# A nanobody against an NTF2 family protein: a walk through its substitutions

The surface covered by this binder is mostly greasy: a proline-rich stretch of strand and loop, a neighbouring loop, and the tail end of the chain. Charged side chains, both basic and acidic, lie close by. The target is a nuclear transport factor 2 (NTF2) family protein from Paracoccaceae, and the binder is a nanobody, a single antibody domain. No structure or outcome here was measured: a structure prediction model built each complex, and its rating of the interface decided whether a substitution counted as a gain or a loss. Residues are numbered sequentially along each chain.

Target sequence: MQYSEVIAQMKRRADCLLRGDLDNLVKEYVFPFPVDLLSTRLVVCNPEDGRAMLDLQRKSLIERGVTTLHPEVTAIDLPRTGRLRIWVDWHEMAPTQDAVRVSSAVYYCSVHGGQLKFEMINYVRLSMPEMQPQFAALALSA

Starting binder: EVQLVESGGGLVQAGGSLRLSCVASGIDFDDTSMAWYRQPPGNERDWVATIGRDREYYADSVKGRFTVSRDNAKNTLYLQMNSLEPEDTATYYCWDNDNYIWGQGTLVTVSS

A model of the two together, with the target as the first chain:
Amino acid sequence: MQYSEVIAQMKRRADCLLRGDLDNLVKEYVFPFPVDLLSTRLVVCNPEDGRAMLDLQRKSLIERGVTTLHPEVTAIDLPRTGRLRIWVDWHEMAPTQDAVRVSSAVYYCSVHGGQLKFEMINYVRLSMPEMQPQFAALALSA
Amino acid sequence: EVQLVESGGGLVQAGGSLRLSCVASGIDFDDTSMAWYRQPPGNERDWVATIGRDREYYADSVKGRFTVSRDNAKNTLYLQMNSLEPEDTATYYCWDNDNYIWGQGTLVTVSS
């Protein structure tokens, strides 16, 4: 899969998230789905909980006035056949704020039928680390 | 080397039952979150059930008919499928979250 195709998919995912098209986003995950939030690992066991986590993320972005979520793909790595890792810096564009907030994630993916399927996310930098307990509560409550 | 091998698939009439097995080798089975997926002919893989640390989760289409379980002493994940319908026809795969590995699949065909 080429760099340009990865960038296009990440842009599409950002647009889906902000407009609330969460069912399409959830279908791109493989469950159970681990999410590493800095030092804490969460396991999202089913699509309903995956949707709830995405919705919490969406609501947090909207509450902070974010209107654009821009992906900067900084690296792609192919550790083995049929799988890849994608490094993304997510830039949160909010007209009401002076500084752009950034989250940094490593996506662990497989390719099925020319499409990425996300098997794990490692967030190595959080734009809003104080929201981490709310995300954890959603995964554990399931 | 880590391997997952599914078995127990076959041809069954609607209303029948099957039990699928997924035998894991080369891993520590305890506390591993695992799932069953299925791929109907000509379609994408769909999530069926997850066995987590504390509870089991089911897709709406299988709730009340399917039960996921495991026997850690035998390194085996099970899917008990009751009241089978033609829409349950698919290749069934097990998925191991900790090792990021799929099994080879076992075919279930439900005839009307």

In the starting model, all three of the binder's variable loops (CDRs) took part. S33 in CDR1 rested on target P32. In CDR2, T50 and Y57 covered C45 and its surroundings, while R55 lay against A142. In CDR3, W95, N97 and Y100 spanned the prolines P32 and P34 and reached E119. The framework helped too: Y37 and W102 met V30, W47 sat on N46 and P47, and E44 paired with K117. This design was the first baseline, and each mutant below is compared with the best design up to that point.

## Y57L/Y100F

The binder was altered by Y57L and Y100F together, and its predicted grip on the target was thereby loosened severely. Y57, in CDR2, had packed on C45, N46 and A142, and its side chain hydrogen-bonded to the backbone of A142. Y100, in CDR3, had packed on E119 and M120, while its own backbone bonded to R83. The model could not place the mutant reliably, so its new contacts are unknown. Leucine has neither the ring nor the hydroxyl of Y57, which may have mattered, but the pair cannot be separated. The baseline stayed.

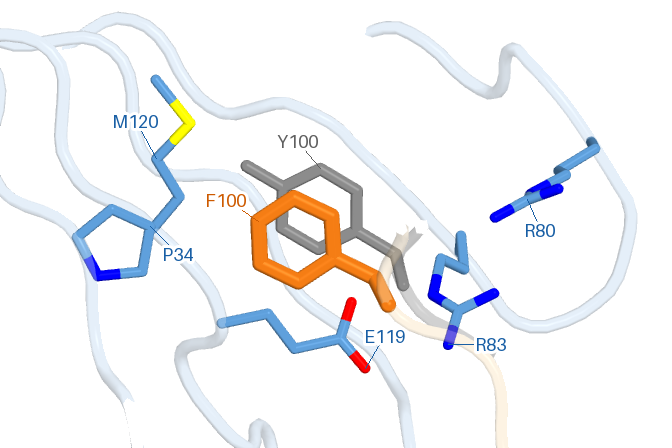
Y100F near target residues P34, R80, R83, E119 and M120, with the old side chain in gray, the new one in orange and the target in blue, the variant laid onto the earlier design's pose. The close-ups each come from a single predicted structure, whose polar contacts are dashed; the text follows the consensus of the predictions, so the two can differ.

## S33W/Y57K

Predicted binding, given S33W and Y57K, dropped a long way. S33 is a small CDR1 residue that had rested on P32, and tryptophan is far bulkier. At Y57, lysine exchanged an aromatic ring for a flexible positive charge, a doubtful match for a spot where the tyrosine had packed on C45, N46 and A142. Either change could have done the harm, and the mutant had no dependable placement to settle the matter. The baseline was unchanged.

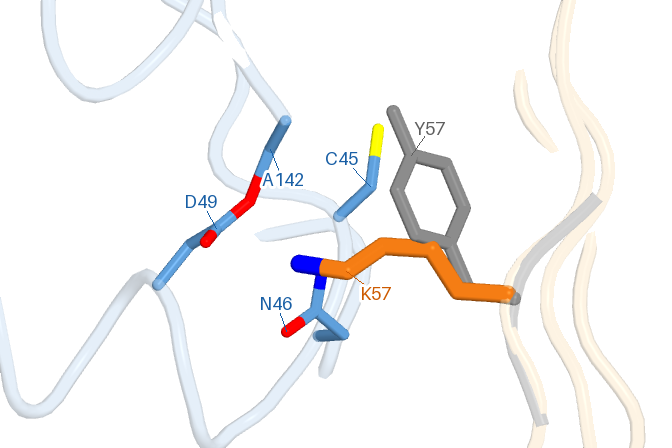
Y57K near target residues C45, N46, D49 and A142, laid onto the earlier design's pose.

## N97T

In silico, the N97T mutant's affinity improved over the baseline. N97, in CDR3, had packed on P32 and P34. The threonine packed on P32 alone, but its side chain gained a hydrogen bond to that proline's backbone. The new bond probably outweighed the lost packing on P34. Since this was a single substitution, the predicted gain belongs to it, and N97T was carried into the new baseline.

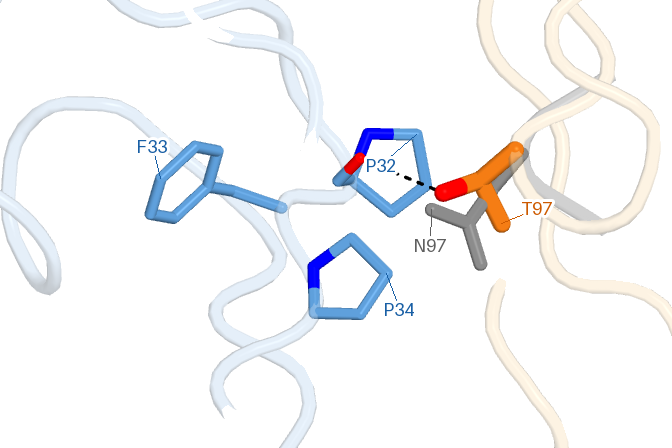
N97T near target residues P32, F33 and P34.

## R55G

Versus the baseline, R55G was predicted to bind far worse. In the current model, the side chain of R55, in CDR2, hydrogen-bonded to the backbone of A142. Glycine has no side chain, so that bond could not form, which is the likeliest reason for the loss. The substitution was made alone, so the damage is its own: the model no longer settled on a trustworthy arrangement. R55 was kept.

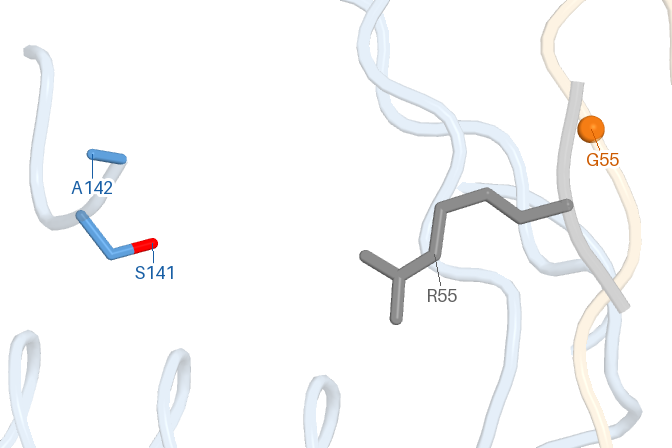
R55G near target residues S141 and A142.

## Y57T/T97Q

Let's talk about Y57T and T97Q, made together. The pair was predicted to hurt binding to the target badly. Threonine keeps a hydroxyl at position 57 but is much smaller than tyrosine and has no ring to cover C45, N46 and A142. At position 97, glutamine replaced the threonine that had been bonding to the backbone of P32. The lost bulk at 57 is a plausible cause, though the longer side chain at 97 may share the blame. No reliable pose emerged, and the baseline held.

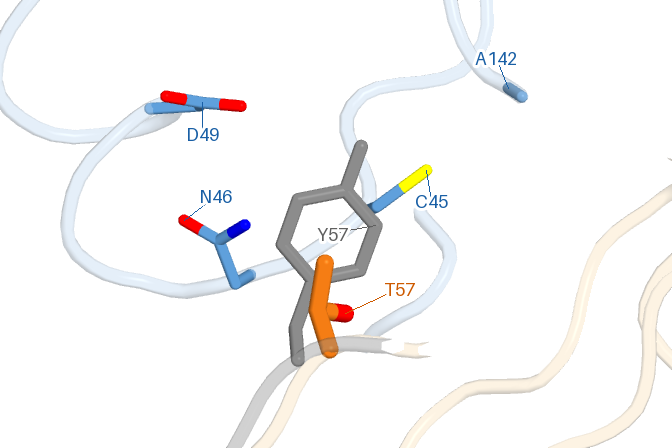
Y57T near target residues C45, N46, D49 and A142.

## Y57Q/T97Y

The binder was altered by Y57Q and T97Y, and its modelled grip on the target was greatly weakened. Glutamine is polar and could in principle hydrogen-bond, but it lacks the aromatic face that Y57 laid on C45 and N46. T97Y put a large ring where a compact threonine had met P32. The misfit may lie at either position or both, because the model gave no firm placement for this mutant. Neither substitution was kept.

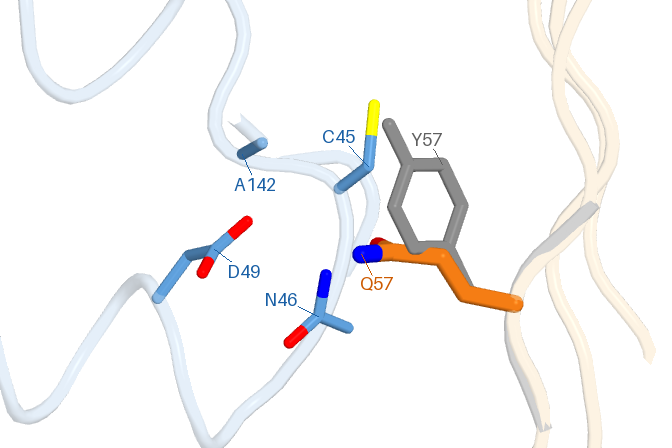
Y57Q near target residues C45, N46, D49 and A142, laid onto the earlier design's pose.

## S33H/A35L

Expected binding, given S33H and A35L, fell sharply. Both positions are in CDR1. S33 had rested on P32, whereas A35 had made only marginal contact with F31 and P32. Both replacements are larger than the originals, so crowding is a reasonable suspicion, but without a confident pose it remains one. The two effects cannot be told apart, and the baseline carried on unaltered.

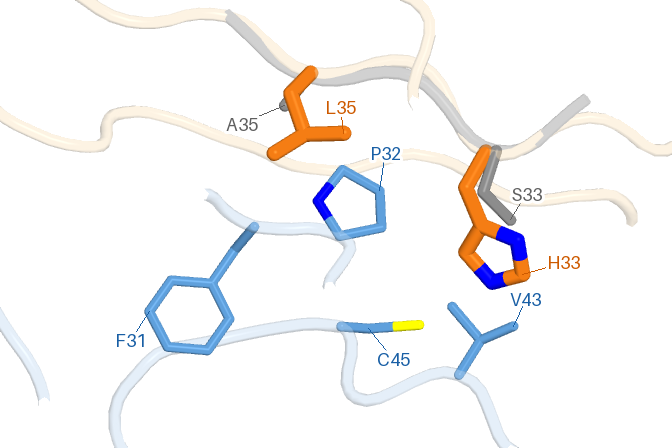
S33H and A35L near target residues F31, P32, V43 and C45, laid onto the earlier design's pose.

## T50M/Y100W

In silico, the T50M/Y100W mutant's affinity declined steeply relative to the baseline. T50, in CDR2, had packed on P32 and C45, and its side chain hydrogen-bonded to the backbone of C45. Methionine has no hydroxyl and cannot replace that bond, which may explain part of the loss. Y100 had packed on E119 and M120, with its backbone bonded to R80 and R83; tryptophan is aromatic but bulkier. The complex was not placed with confidence, and both original residues stayed.

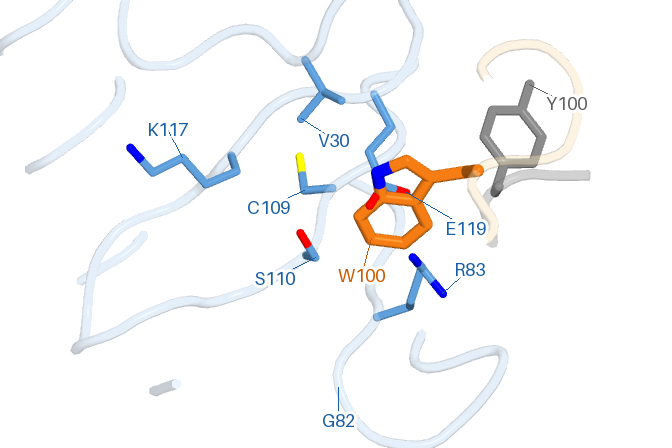
Y100W near target residues V30, G82, R83, C109, S110, K117 and E119, laid onto the earlier design's pose.

## S33N/T50V

Versus the baseline, S33N/T50V was predicted to bind much worse. Valine is close to threonine in size but has no hydroxyl, so the T50 side chain's bond to the backbone of C45 was lost. That makes the missing bond a stronger suspect than any change in bulk. Still, S33N came along with it, replacing the serine on P32 with a larger polar group, and may have contributed. The model was again unsure of the pose, and the baseline remained.

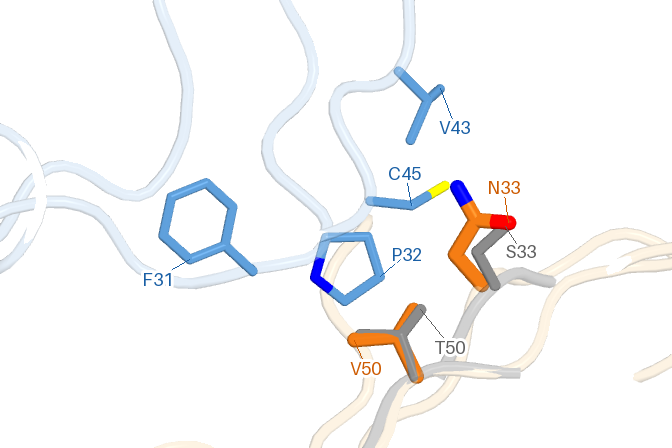
T50V and S33N near target residues F31, P32, V43 and C45, laid onto the earlier design's pose.

## S33T

Let's talk about S33T, made alone. It was predicted to hurt binding, plainly but less drastically than a collapse of the interface would. The threonine still packed on P32, as the serine had, and W95 in CDR3 even picked up a contact with the same proline. On paper nothing was lost, so the contacts do not explain the decline. S33 stayed in the baseline.

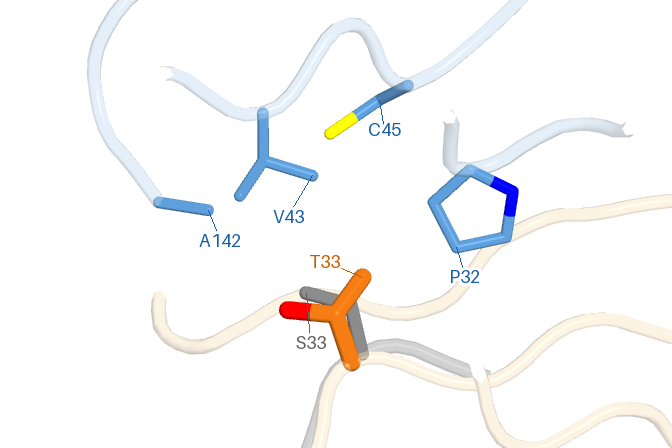
S33T near target residues P32, V43, C45 and A142.

## S33L/G52M

The binder was altered by S33L and G52M, and its predicted grip on the target was thereby tightened. L33 packed on V43 instead of P32. G52, in CDR2, had made no steady contact, but M52 packed on V43, C45 and L140. Nearby, R55 gained packing on L140, while Y57 lost both its hydrogen bond and its packing at A142. The extra greasy contact probably repaid that cost. Which substitution did more is unknown, and both joined the new baseline.

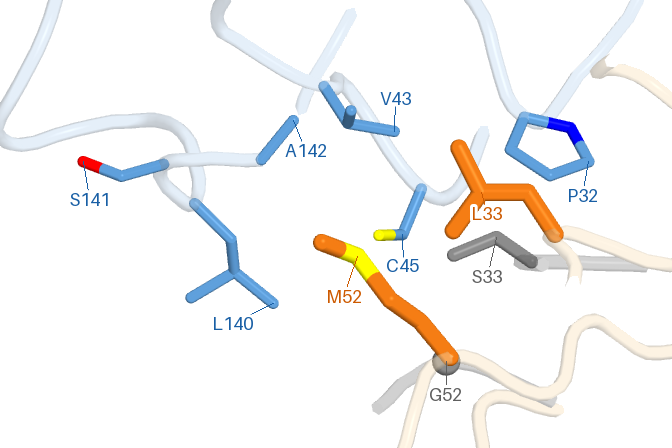
G52M and S33L near target residues P32, V43, C45, L140, S141 and A142.

## T50F/R55M

Computed binding, given T50F and R55M, dropped heavily. T50 was still packing on P32 and C45 and bonding to the backbone of C45; phenylalanine is much larger and cannot make that side-chain bond. R55 now packed on L140, a contact that methionine might have been thought able to keep. The lost bond at 50 is one likely contributor, but the pair was not split and no secure pose was found. The baseline stood.

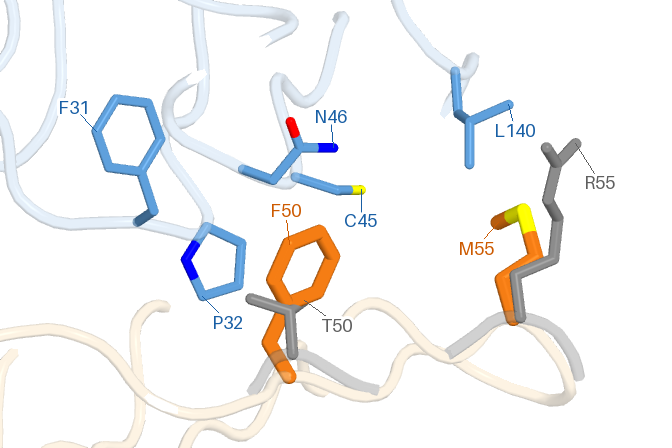
T50F and R55M near target residues F31, P32, C45, N46 and L140, laid onto the earlier design's pose.

## E56T/Y100R

In silico, the E56T/Y100R mutant's affinity improved over the baseline. E56, in CDR2, had no steady contact with the target, and neither did T56. R100 formed a salt bridge with E119 and packed on Y108, and its backbone kept the bond to R83. There were costs: the arginine lay near the like charges of R80 and R83, and T97 lost its packing on P32. The attraction to E119 probably outweighed them. The contacts point to Y100R, but E56T was never tested alone. Both were carried forward.

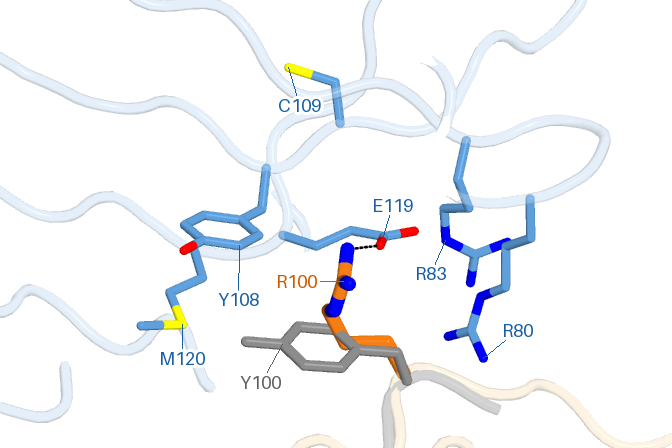
Y100R near target residues R80, R83, Y108, C109, E119 and M120.

## T97V/R100F

Versus the baseline, T97V/R100F was predicted to bind far worse. This mutant did have readable contacts. V97 packed on both P32 and P34, where T97 had reached only P34. F100 packed on Y108, E119 and M120, and its backbone bonded to R80 and R83. What disappeared was the salt bridge between R100 and E119, the likeliest reason for the fall, since the packing had if anything grown. The two substitutions were not separated, and the baseline kept T97 and R100.

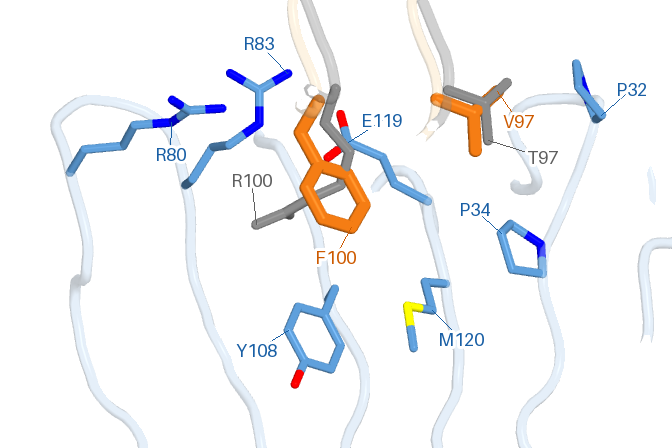
R100F and T97V near target residues P32, P34, R80, R83, Y108, E119 and M120.

## T50R/Y57R

Let's talk about T50R and Y57R. Together they were predicted to hurt binding to the target severely. T50 had been packing on P32 and C45 and bonding to the backbone of C45, and Y57 had been packing on C45 and N46. Two long, positively charged side chains replaced them on a largely uncharged patch, a probable mismatch. The model offered no credible arrangement, and the baseline was left as it was.

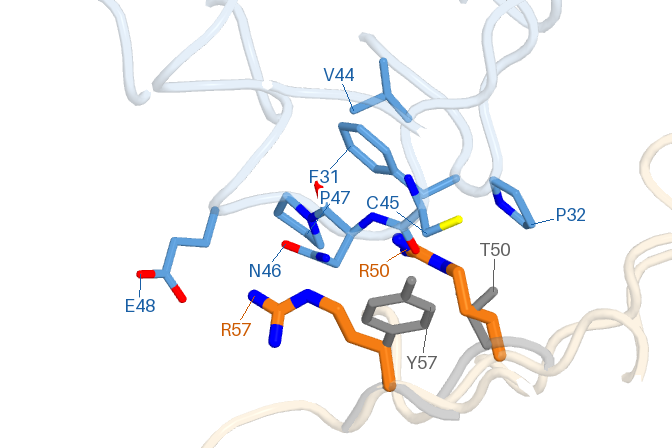
T50R and Y57R near target residues F31, P32, V44, C45, N46, P47 and E48, laid onto the earlier design's pose.

## The final design

The best design was the E56T/Y100R mutant, which also carried N97T, S33L and G52M. It was predicted to bind far better than the starting binder, with a confidently modelled interface.

Final binder: EVQLVESGGGLVQAGGSLRLSCVASGIDFDDTLMAWYRQPPGNERDWVATIMRDRTYYADSVKGRFTVSRDNAKNTLYLQMNSLEPEDTATYYCWDTDNRIWGQGTLVTVSS

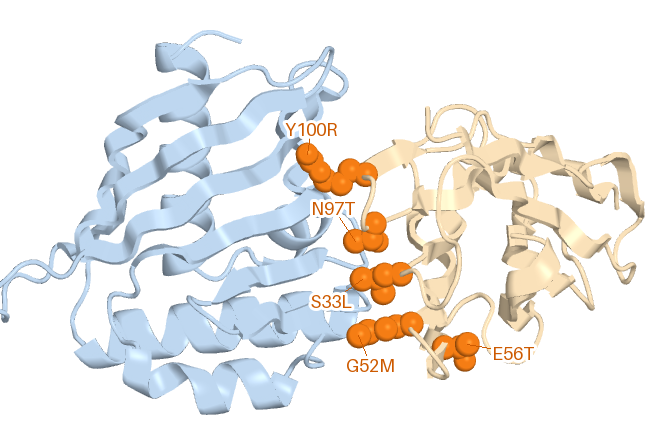
The whole final complex, with the target in pale blue, the binder in pale orange and the side chains that differ from the start as orange spheres.

## What this target wants from a binder

The predictions favored a greasy centre with a few well-placed polar contacts. Around P32, V43, C45 and L140, they favored leucine at binder position 33 and methionine at 52, though these were tested only as a pair. Threonine at 33 was worse by itself, and the tryptophan, histidine and asparagine mutants failed in company with other changes.

Position 50 appeared to need a compact side chain that can hydrogen-bond to the backbone of C45. Methionine, valine, phenylalanine and arginine all accompanied large losses. Position 57 favored tyrosine, whose ring covered C45 and N46; leucine, lysine, threonine, glutamine and arginine all fared badly. Neither position was ever changed alone, so both lessons carry some doubt. R55 is better supported, because glycine there was ruinous on its own.

In CDR3, threonine at 97 was a gain by itself, while glutamine, tyrosine and valine appeared only in losing pairs. Position 100 favored arginine, which can pair with E119 despite the nearby R80 and R83. W95, and the framework residues Y37, W47 and W102, were never varied, but they supplied steady contacts with V30, F31, N46, P47 and E119 and are sensible to keep. The things to avoid are extra charge over the C45 patch, loss of the hydroxyl at 50, and loss of the aromatic ring at 57.